# Covering a strand-and-loop face: a minibinder on a DUF3558 family protein

## The surface being covered

The target was a DUF3558 family protein from an unclassified *Nocardia*. The binder covered one face of it, where strands meet neighboring loops. The strands offered W84 and H86, with F122 further along, and the charged residues R70, D82 and E137. The loops supplied M69, L94, G95, T115, T116 and Q117, plus the acidic residues E64, D91 and E97. The surface was therefore mixed: greasy and aromatic patches ringed by charge.

Target sequence: MITASHTRRRAMTILTAAATLIALVSGCTRNTDTATPPAPQWDPCTAFPEPAMQSIGMTDKSEEGTTGMRCSWSGPTGYRMDVWYHTNGADWKLGAEDITDATIGAYQGHTYHLTTQSHPYFCALQLQTRAANIVFEVTNSLHKDEDPCAVATRAATALEGYLPPVN

The binder was an 82-residue helical minibinder. Helix 5 lay across the strands and helix 2 along the loops at L94 and T115.

Starting binder sequence: DDDEEDEKPAQELFEVAKKIQKSKKDKKERKKFIKKARKIIKSFKDLEKLEEYLQSPEFQNTVSGSVRMFLKRLVRLELDDN

In silico complex, binder last:
Amino acid sequence: MITASHTRRRAMTILTAAATLIALVSGCTRNTDTATPPAPQWDPCTAFPEPAMQSIGMTDKSEEGTTGMRCSWSGPTGYRMDVWYHTNGADWKLGAEDITDATIGAYQGHTYHLTTQSHPYFCALQLQTRAANIVFEVTNSLHKDEDPCAVATRAATALEGYLPPVN
Amino acid sequence: DDDEEDEKPAQELFEVAKKIQKSKKDKKERKKFIKKARKIIKSFKDLEKLEEYLQSPEFQNTVSGSVRMFLKRLVRLELDDN
Repeated sequence: MITASHTRRRAMTILTAAATLIALVSGCTRNTDTATPPAPQWDPCTAFPEPAMQSIGMTDKSEEGTTGMRCSWSGPTGYRMDVWYHTNGADWKLGAEDITDATIGAYQGHTYHLTTQSHPYFCALQLQTRAANIVFEVTNSLHKDEDPCAVATRAATALEGYLPPVN
Repeated sequence: DDDEEDEKPAQELFEVAKKIQKSKKDKKERKKFIKKARKIIKSFKDLEKLEEYLQSPEFQNTVSGSVRMFLKRLVRLELDDN
């Protein structure tokens, strides 16, 4: 502890001078990007108005977990749909198989499966935007009569107007 | 928190997560570690505590955001599959 030695009395005076060094660090430009204020974060749990989600039959909205970059709903036939926000530095292809080109309006992207899931029960639709990849994930393990890729595509089409800017 | 049953698989997952992060140039190797990660996740008794662990300072300081998000997706898929 700082009280460990009485020789530290001069050090406390030096610590006052070190406070001046902290002021240098504040000008440090360090990790705070004051020259380029961050754009408002697009959040899948707030980006889609409740009436829009209701119009496509989504219910049981959930933000469980602590990531803050995911939102989840139940679909009208019992599937789950998650929407994820992946920054452009994140590897959206991590674990992807059967990557197929896809287009939703002005957005370009891909559908794919994950190596850890069966094809009939899971599909992801990644859409590229200026700031991020937005990924719609559909899991329909309880109601296996719908193609999860078709579900993701239909949802993304209906919700296109709420996605972050393409450019 | 000494949940003895989940302590070993938590450490194994941490080591595998680092290997996933380092294997980005080798798709075949990365797939092997992803499969191992899912197997470890399935062995957890308390998946909600695993979600907390993925956000621990130790994990966040060592494992990239990409890998952490992917592991969180796997945990959520496992919770949904029940």

Nothing was tested at the bench; every structure and every outcome here is computed. Each mutant was compared with the incumbent, the best design so far, and replaced it only if it was predicted to bind better. The starting design was the first incumbent.

## Helix 5 across the strands

The first mutant carried L77→A in helix 5. It was predicted to bind far worse, so the incumbent stayed. L77 had packed against the target's Q117 and F122. The mutant had no reliably predicted pose, so its contacts cannot be read. Alanine probably offered too little greasy surface to F122.

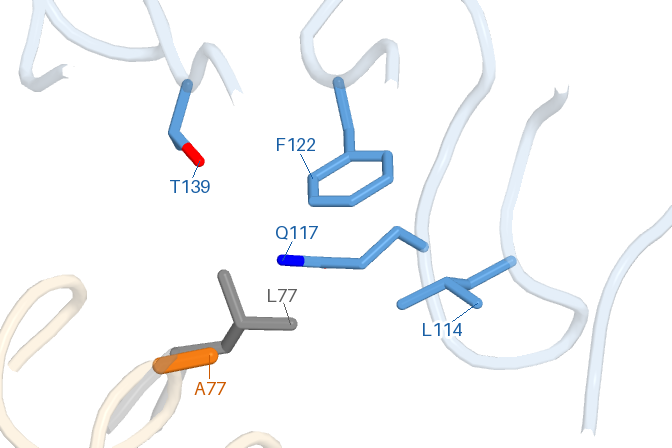
L77→A laid onto the earlier design's pose, near target residues L114, Q117, F122 and T139, with the old side chain gray, the new one orange and the target blue. Only one of the repeated predictions is pictured each time, with dashes for its possible hydrogen bonds; the discussion ignores those that don't recur across predictions.

Next came R73→S, also in helix 5. Predicted affinity decreased, and the swap was dropped. R73 had packed on the target's W84 and H86 and formed a salt bridge with E137. S73 kept only a hydrogen bond to E137, the binder shifted, and K31 in helix 2 lost its salt bridge with E97. Serine is small and uncharged, which probably explains the weaker hold on E137.

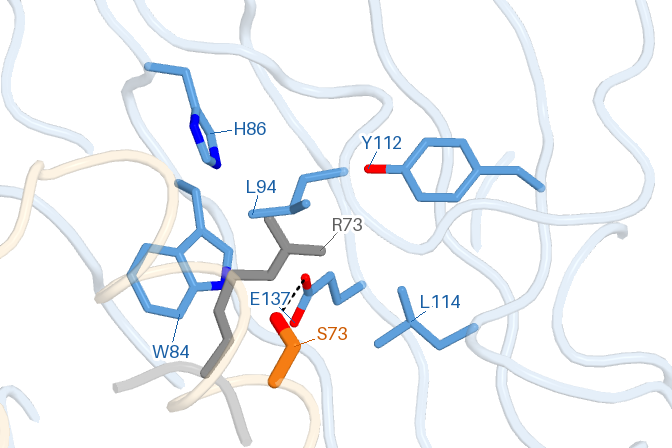
R73→S near target residues W84, H86, L94, Y112, L114 and E137.

M69→E followed, at the center of helix 5. It was predicted to be damaging, and the incumbent stood. The binder's M69 had packed on the target's own M69, W84 and H86. With E69, the binder could not be placed with confidence. A negative charge is likely a poor match for a spot lined by methionine and tryptophan.

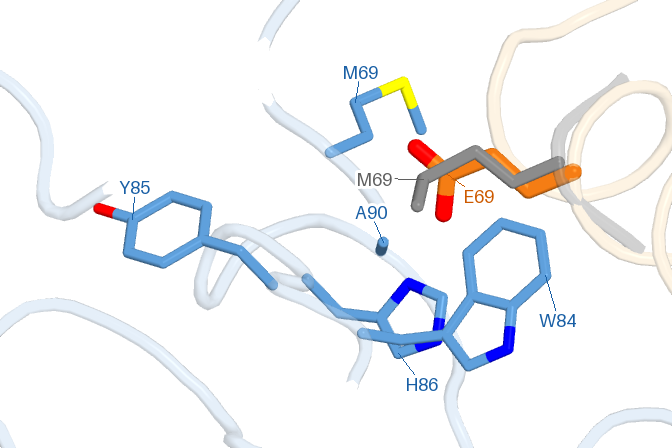
M69→E near target residues M69, W84, Y85, H86 and A90.

## The loop edges at T66 and T116

Q55→F changed helix 3, at the rim of the interface. It was expected to hurt binding badly, and was not kept. Q55 had only grazed the target's T66 and T67, and the mutant gave no dependable pose. A large aromatic ring may suit this polar loop poorly, though so slight an original contact hardly accounts for so large a loss.

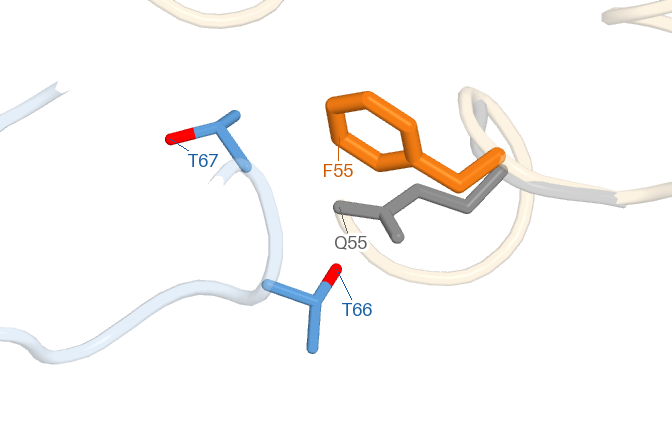
Q55→F laid onto the earlier design's pose, near target residues T66 and T67.

R38→L altered helix 2. It was predicted to be tolerated, with no real change, so the incumbent stayed. R38 had packed on the target's T116 and hydrogen-bonded to its backbone. L38 still packed on T116 but lost that bond, while the binder's I34 gained packing on T115. The loss and the gain may have roughly balanced.

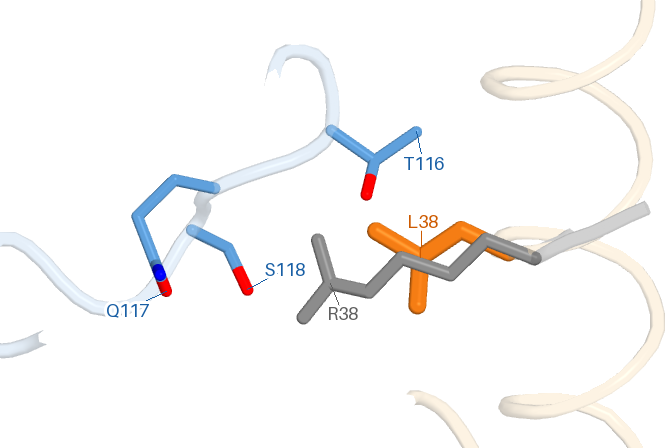
R38→L near target residues T116, Q117 and S118.

## The far end of helix 5

R76→D reversed a charge in helix 5. It was computed to be strongly unfavorable and was discarded. R76 had packed on the target's E64 and R70, despite sitting near R70's like charge. D76 left no confident placement to examine. Aspartate could in principle attract R70, but it would also repel E64, which may be part of the problem.

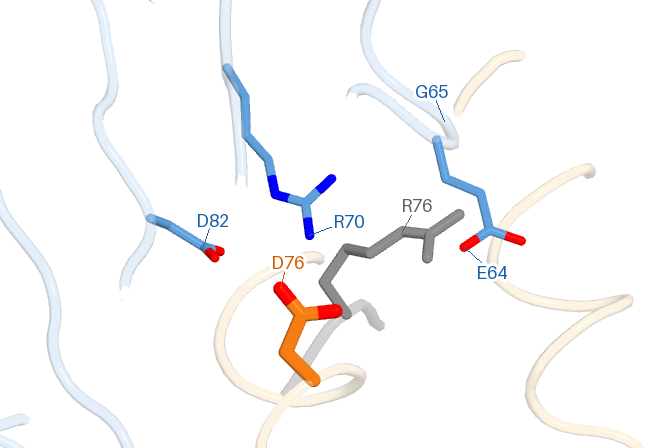
R76→D near target residues E64, G65, R70 and D82.

L77→F returned to the leucine beside F122, this time with a larger side chain. Predicted affinity decreased sharply, and the incumbent held. The prediction again gave no pose firm enough to interpret. Phenylalanine is greasy too, so its extra bulk is the likelier fault; leucine's size seems to matter here.

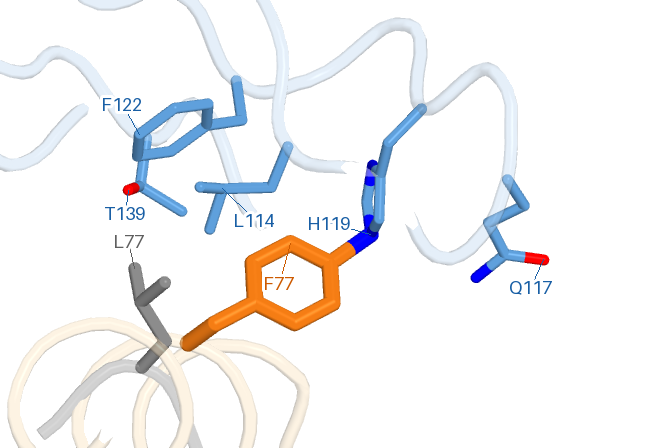
L77→F near target residues L114, Q117, H119, F122 and T139.

D80→I sat near the end of helix 5. It was predicted to make almost no difference, so it was not carried forward. D80 had been close to the target's D82, a like charge. I80 instead packed on R80 and T139, and the binder's R76 gained a hydrogen bond to S72 but came near R80's like charge. These new contacts did not add up to a predicted gain.

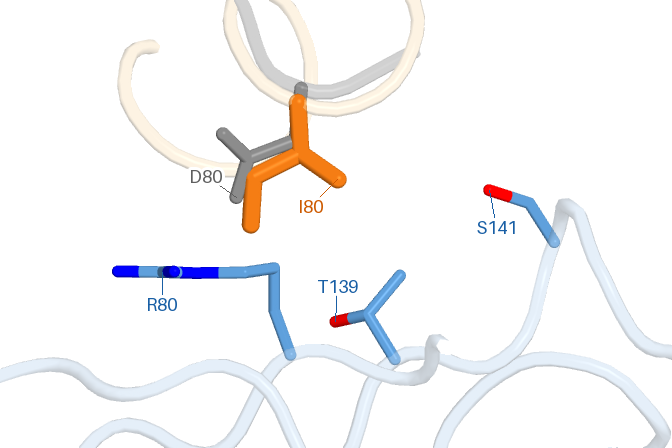
D80→I near target residues R80, T139 and S141.

## Position 72 beside W84

K72→T changed the helix 5 residue next to W84. Predicted affinity stayed about the same, and the incumbent remained. K72 had packed on W84; the shorter T72 only skimmed W84 and T66. I34 picked up packing on T115, which may have offset the loss.

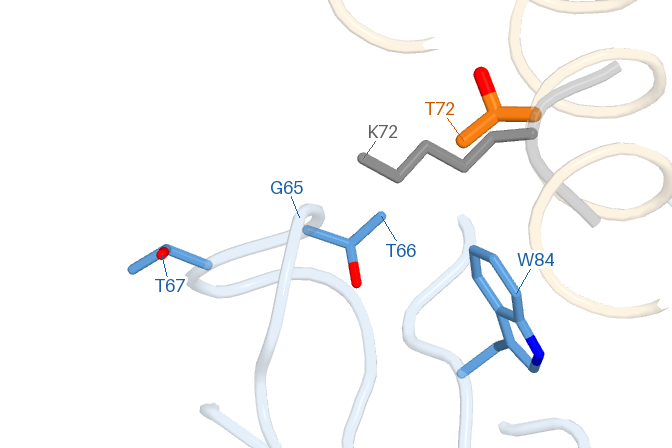
K72→T near target residues G65, T66, T67 and W84.

K72→L tried a greasy side chain at the same place. It was predicted to be advantageous, and became the new incumbent. L72 made only light contact with the target's M69 and W84, while E51 in helix 3 gained packing on G65. A nonpolar side chain plausibly suits these two neighbors, but contacts this light do not fully explain the gain.

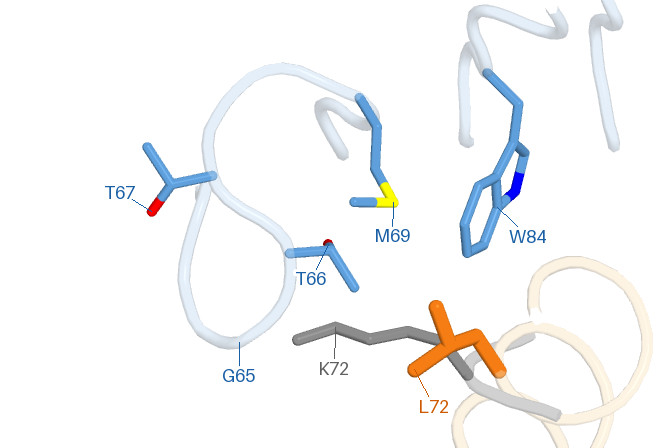
K72→L near target residues G65, T66, T67, M69 and W84.

## Helix 2 along the T115 and L94 loops

R38→H was made on the design carrying L72. It was predicted to bind better and was carried forward. R38 had packed on T116 in that incumbent, and H38 did the same. The listed contacts therefore give no reason for the improvement.

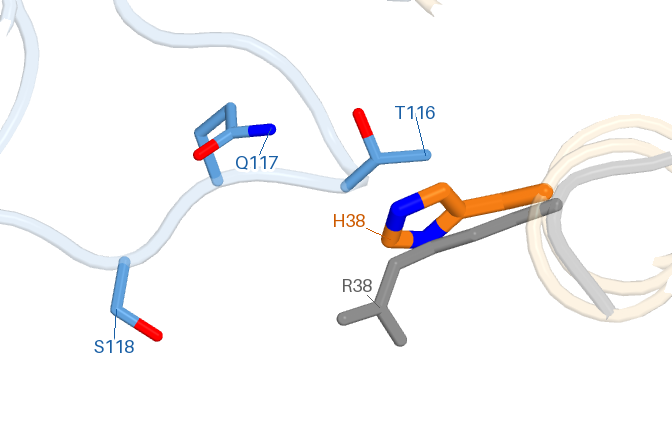
R38→H near target residues T116, Q117 and S118.

I34→T, now on the design with L72 and H38, was expected to hurt binding. The incumbent stayed. I34 had packed on the target's L94 and T115, whereas T34 just brushed them. R73 gained packing on L114, evidently without making up the difference. Threonine is smaller and more polar than isoleucine, a likely handicap beside L94.

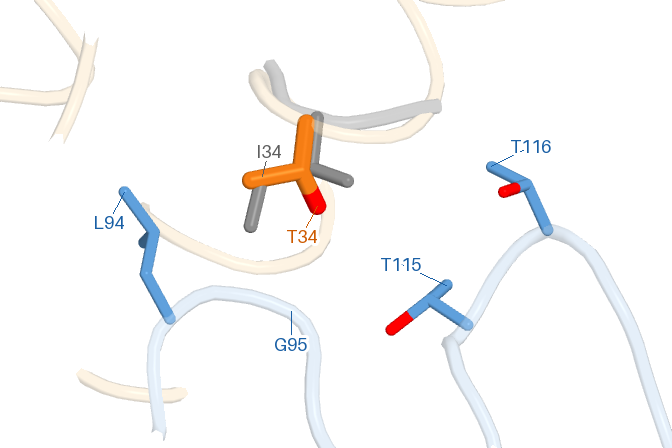
I34→T near target residues L94, G95, T115 and T116.

## Helix 5 from R70 to F122

R76→Q removed the charge at position 76 without reversing it. It was computed to be unfavorable and was set aside. R76 had hydrogen-bonded to the backbone of E64 and packed on R70 and W84. Q76 kept that packing, added T66 and bonded to R70, but lost the link to E64. That link may be worth more than relief from R70's like charge.

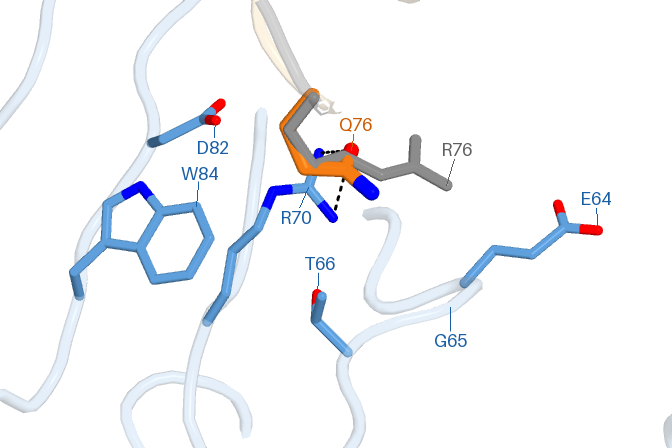
R76→Q near target residues E64, G65, T66, R70, D82 and W84.

L72→R put a positive charge back at position 72. The mutant was predicted to bind worse, so L72 was retained. L72 had packed on W84; R72 lost this and merely touched G65 and T66. Trading greasy contact for a long charged side chain probably cost more than it gained.

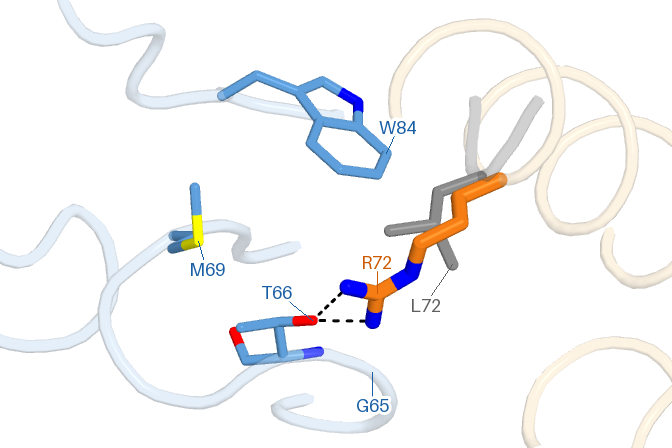
L72→R near target residues G65, T66, M69 and W84.

L77→Q tested a polar side chain beside F122. It was predicted to be severely damaging, and the incumbent stayed. Q77 lost the packing on F122 and only lightly met L114, T116 and Q117. R30 gained a salt bridge with D91, but R73 lost a hydrogen bond to Y112 and R76 its bond to the E64 backbone. A polar group likely makes a poor partner for F122.

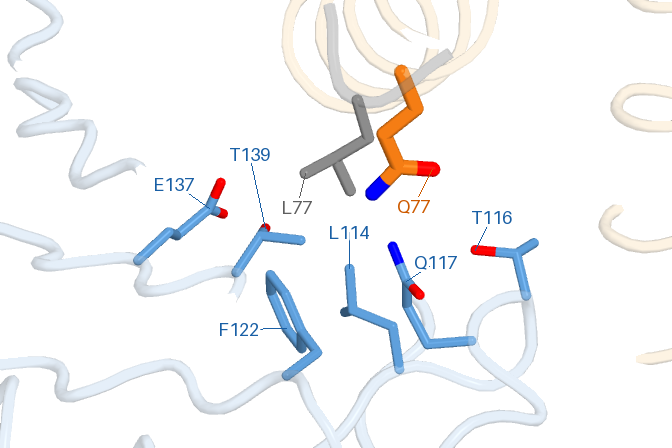
L77→Q near target residues L114, T116, Q117, F122, E137 and T139.

## From L94 to the W84 patch

I34→Q made the helix 2 position polar while keeping some length. It was expected to hurt strongly and was rejected. Q34 grazed L94, G95, T115 and T116 without packing firmly on any of them. The binder shifted, and R76 lost its bond to the E64 backbone. Polarity beside L94 is the probable weakness.

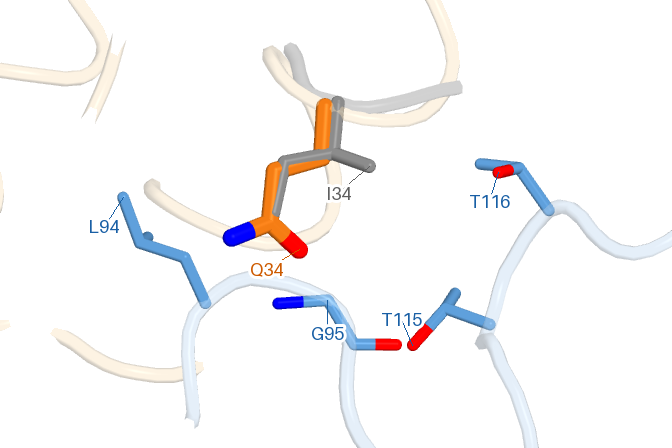
I34→Q near target residues L94, G95, T115 and T116.

M69→W placed a large aromatic side chain at the center of helix 5. Predicted affinity increased, and the mutant became the incumbent. The binder's M69 had packed on the target's M69, W84 and H86. W69 gave up the target's M69 but kept W84 and H86, and added A90, W92 and V135. Its broader greasy surface probably accounts for some of the gain.

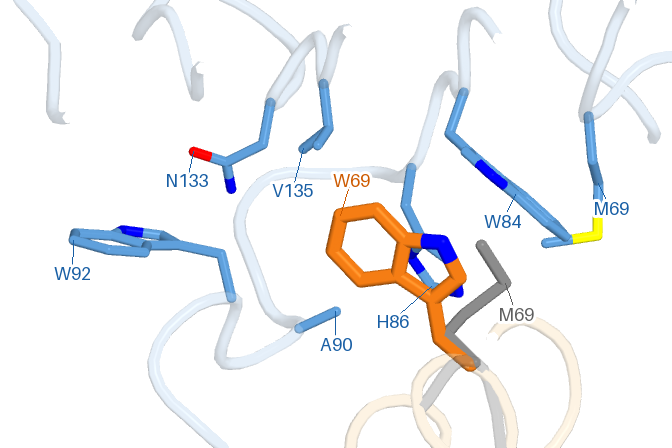
M69→W, with the old binder laid onto the new pose, near target residues M69, W84, H86, A90, W92, N133 and V135.

## The assembled interface

That last incumbent was the best design overall. It carried K72→L, R38→H and M69→W, and was predicted to bind far better than the starting design.

Final binder sequence: DDDEEDEKPAQELFEVAKKIQKSKKDKKERKKFIKKAHKIIKSFKDLEKLEEYLQSPEFQNTVSGSVRWFLLRLVRLELDDN

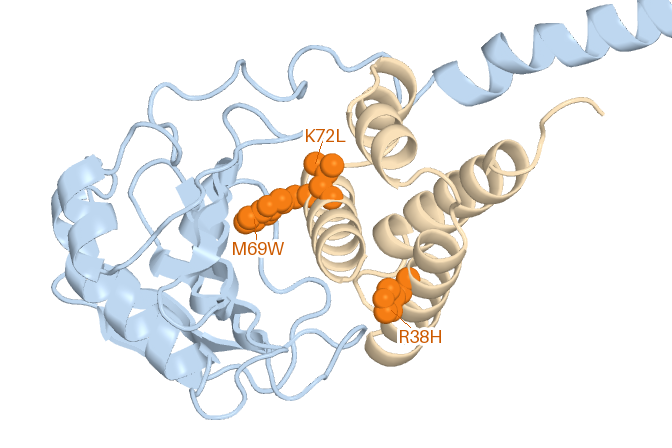
The whole final complex, with the target pale blue, the binder pale orange and the side chains that differ from the start shown as orange spheres.

## What this target wants from a binder

The predictions favored a greasy core along helix 5. Position 69 did best with a broad aromatic side chain over W84 and H86, and poorly with an acidic one. Position 72 favored leucine: lysine and threonine were about equal to each other, and arginine was worse than leucine. Position 77 called for leucine itself, since smaller, bulkier and polar replacements were all predicted to be strongly damaging.

Charge belonged around that core. Arginine at 73 could pair with E137, and arginine at 76 could reach the E64 backbone; every replacement tried at either position was predicted to hurt.

On helix 2, position 34 needed a greasy side chain against L94, and both polar swaps were unfavorable. Histidine was favored at 38, for reasons the contacts do not show. Position 80 tolerated either aspartate or isoleucine, while a bulky ring at 55 was best avoided. The final model also showed R30 paired with D91, K31 with E97, and F70 packed on L94, but no swap tested those positions, so their importance remains open.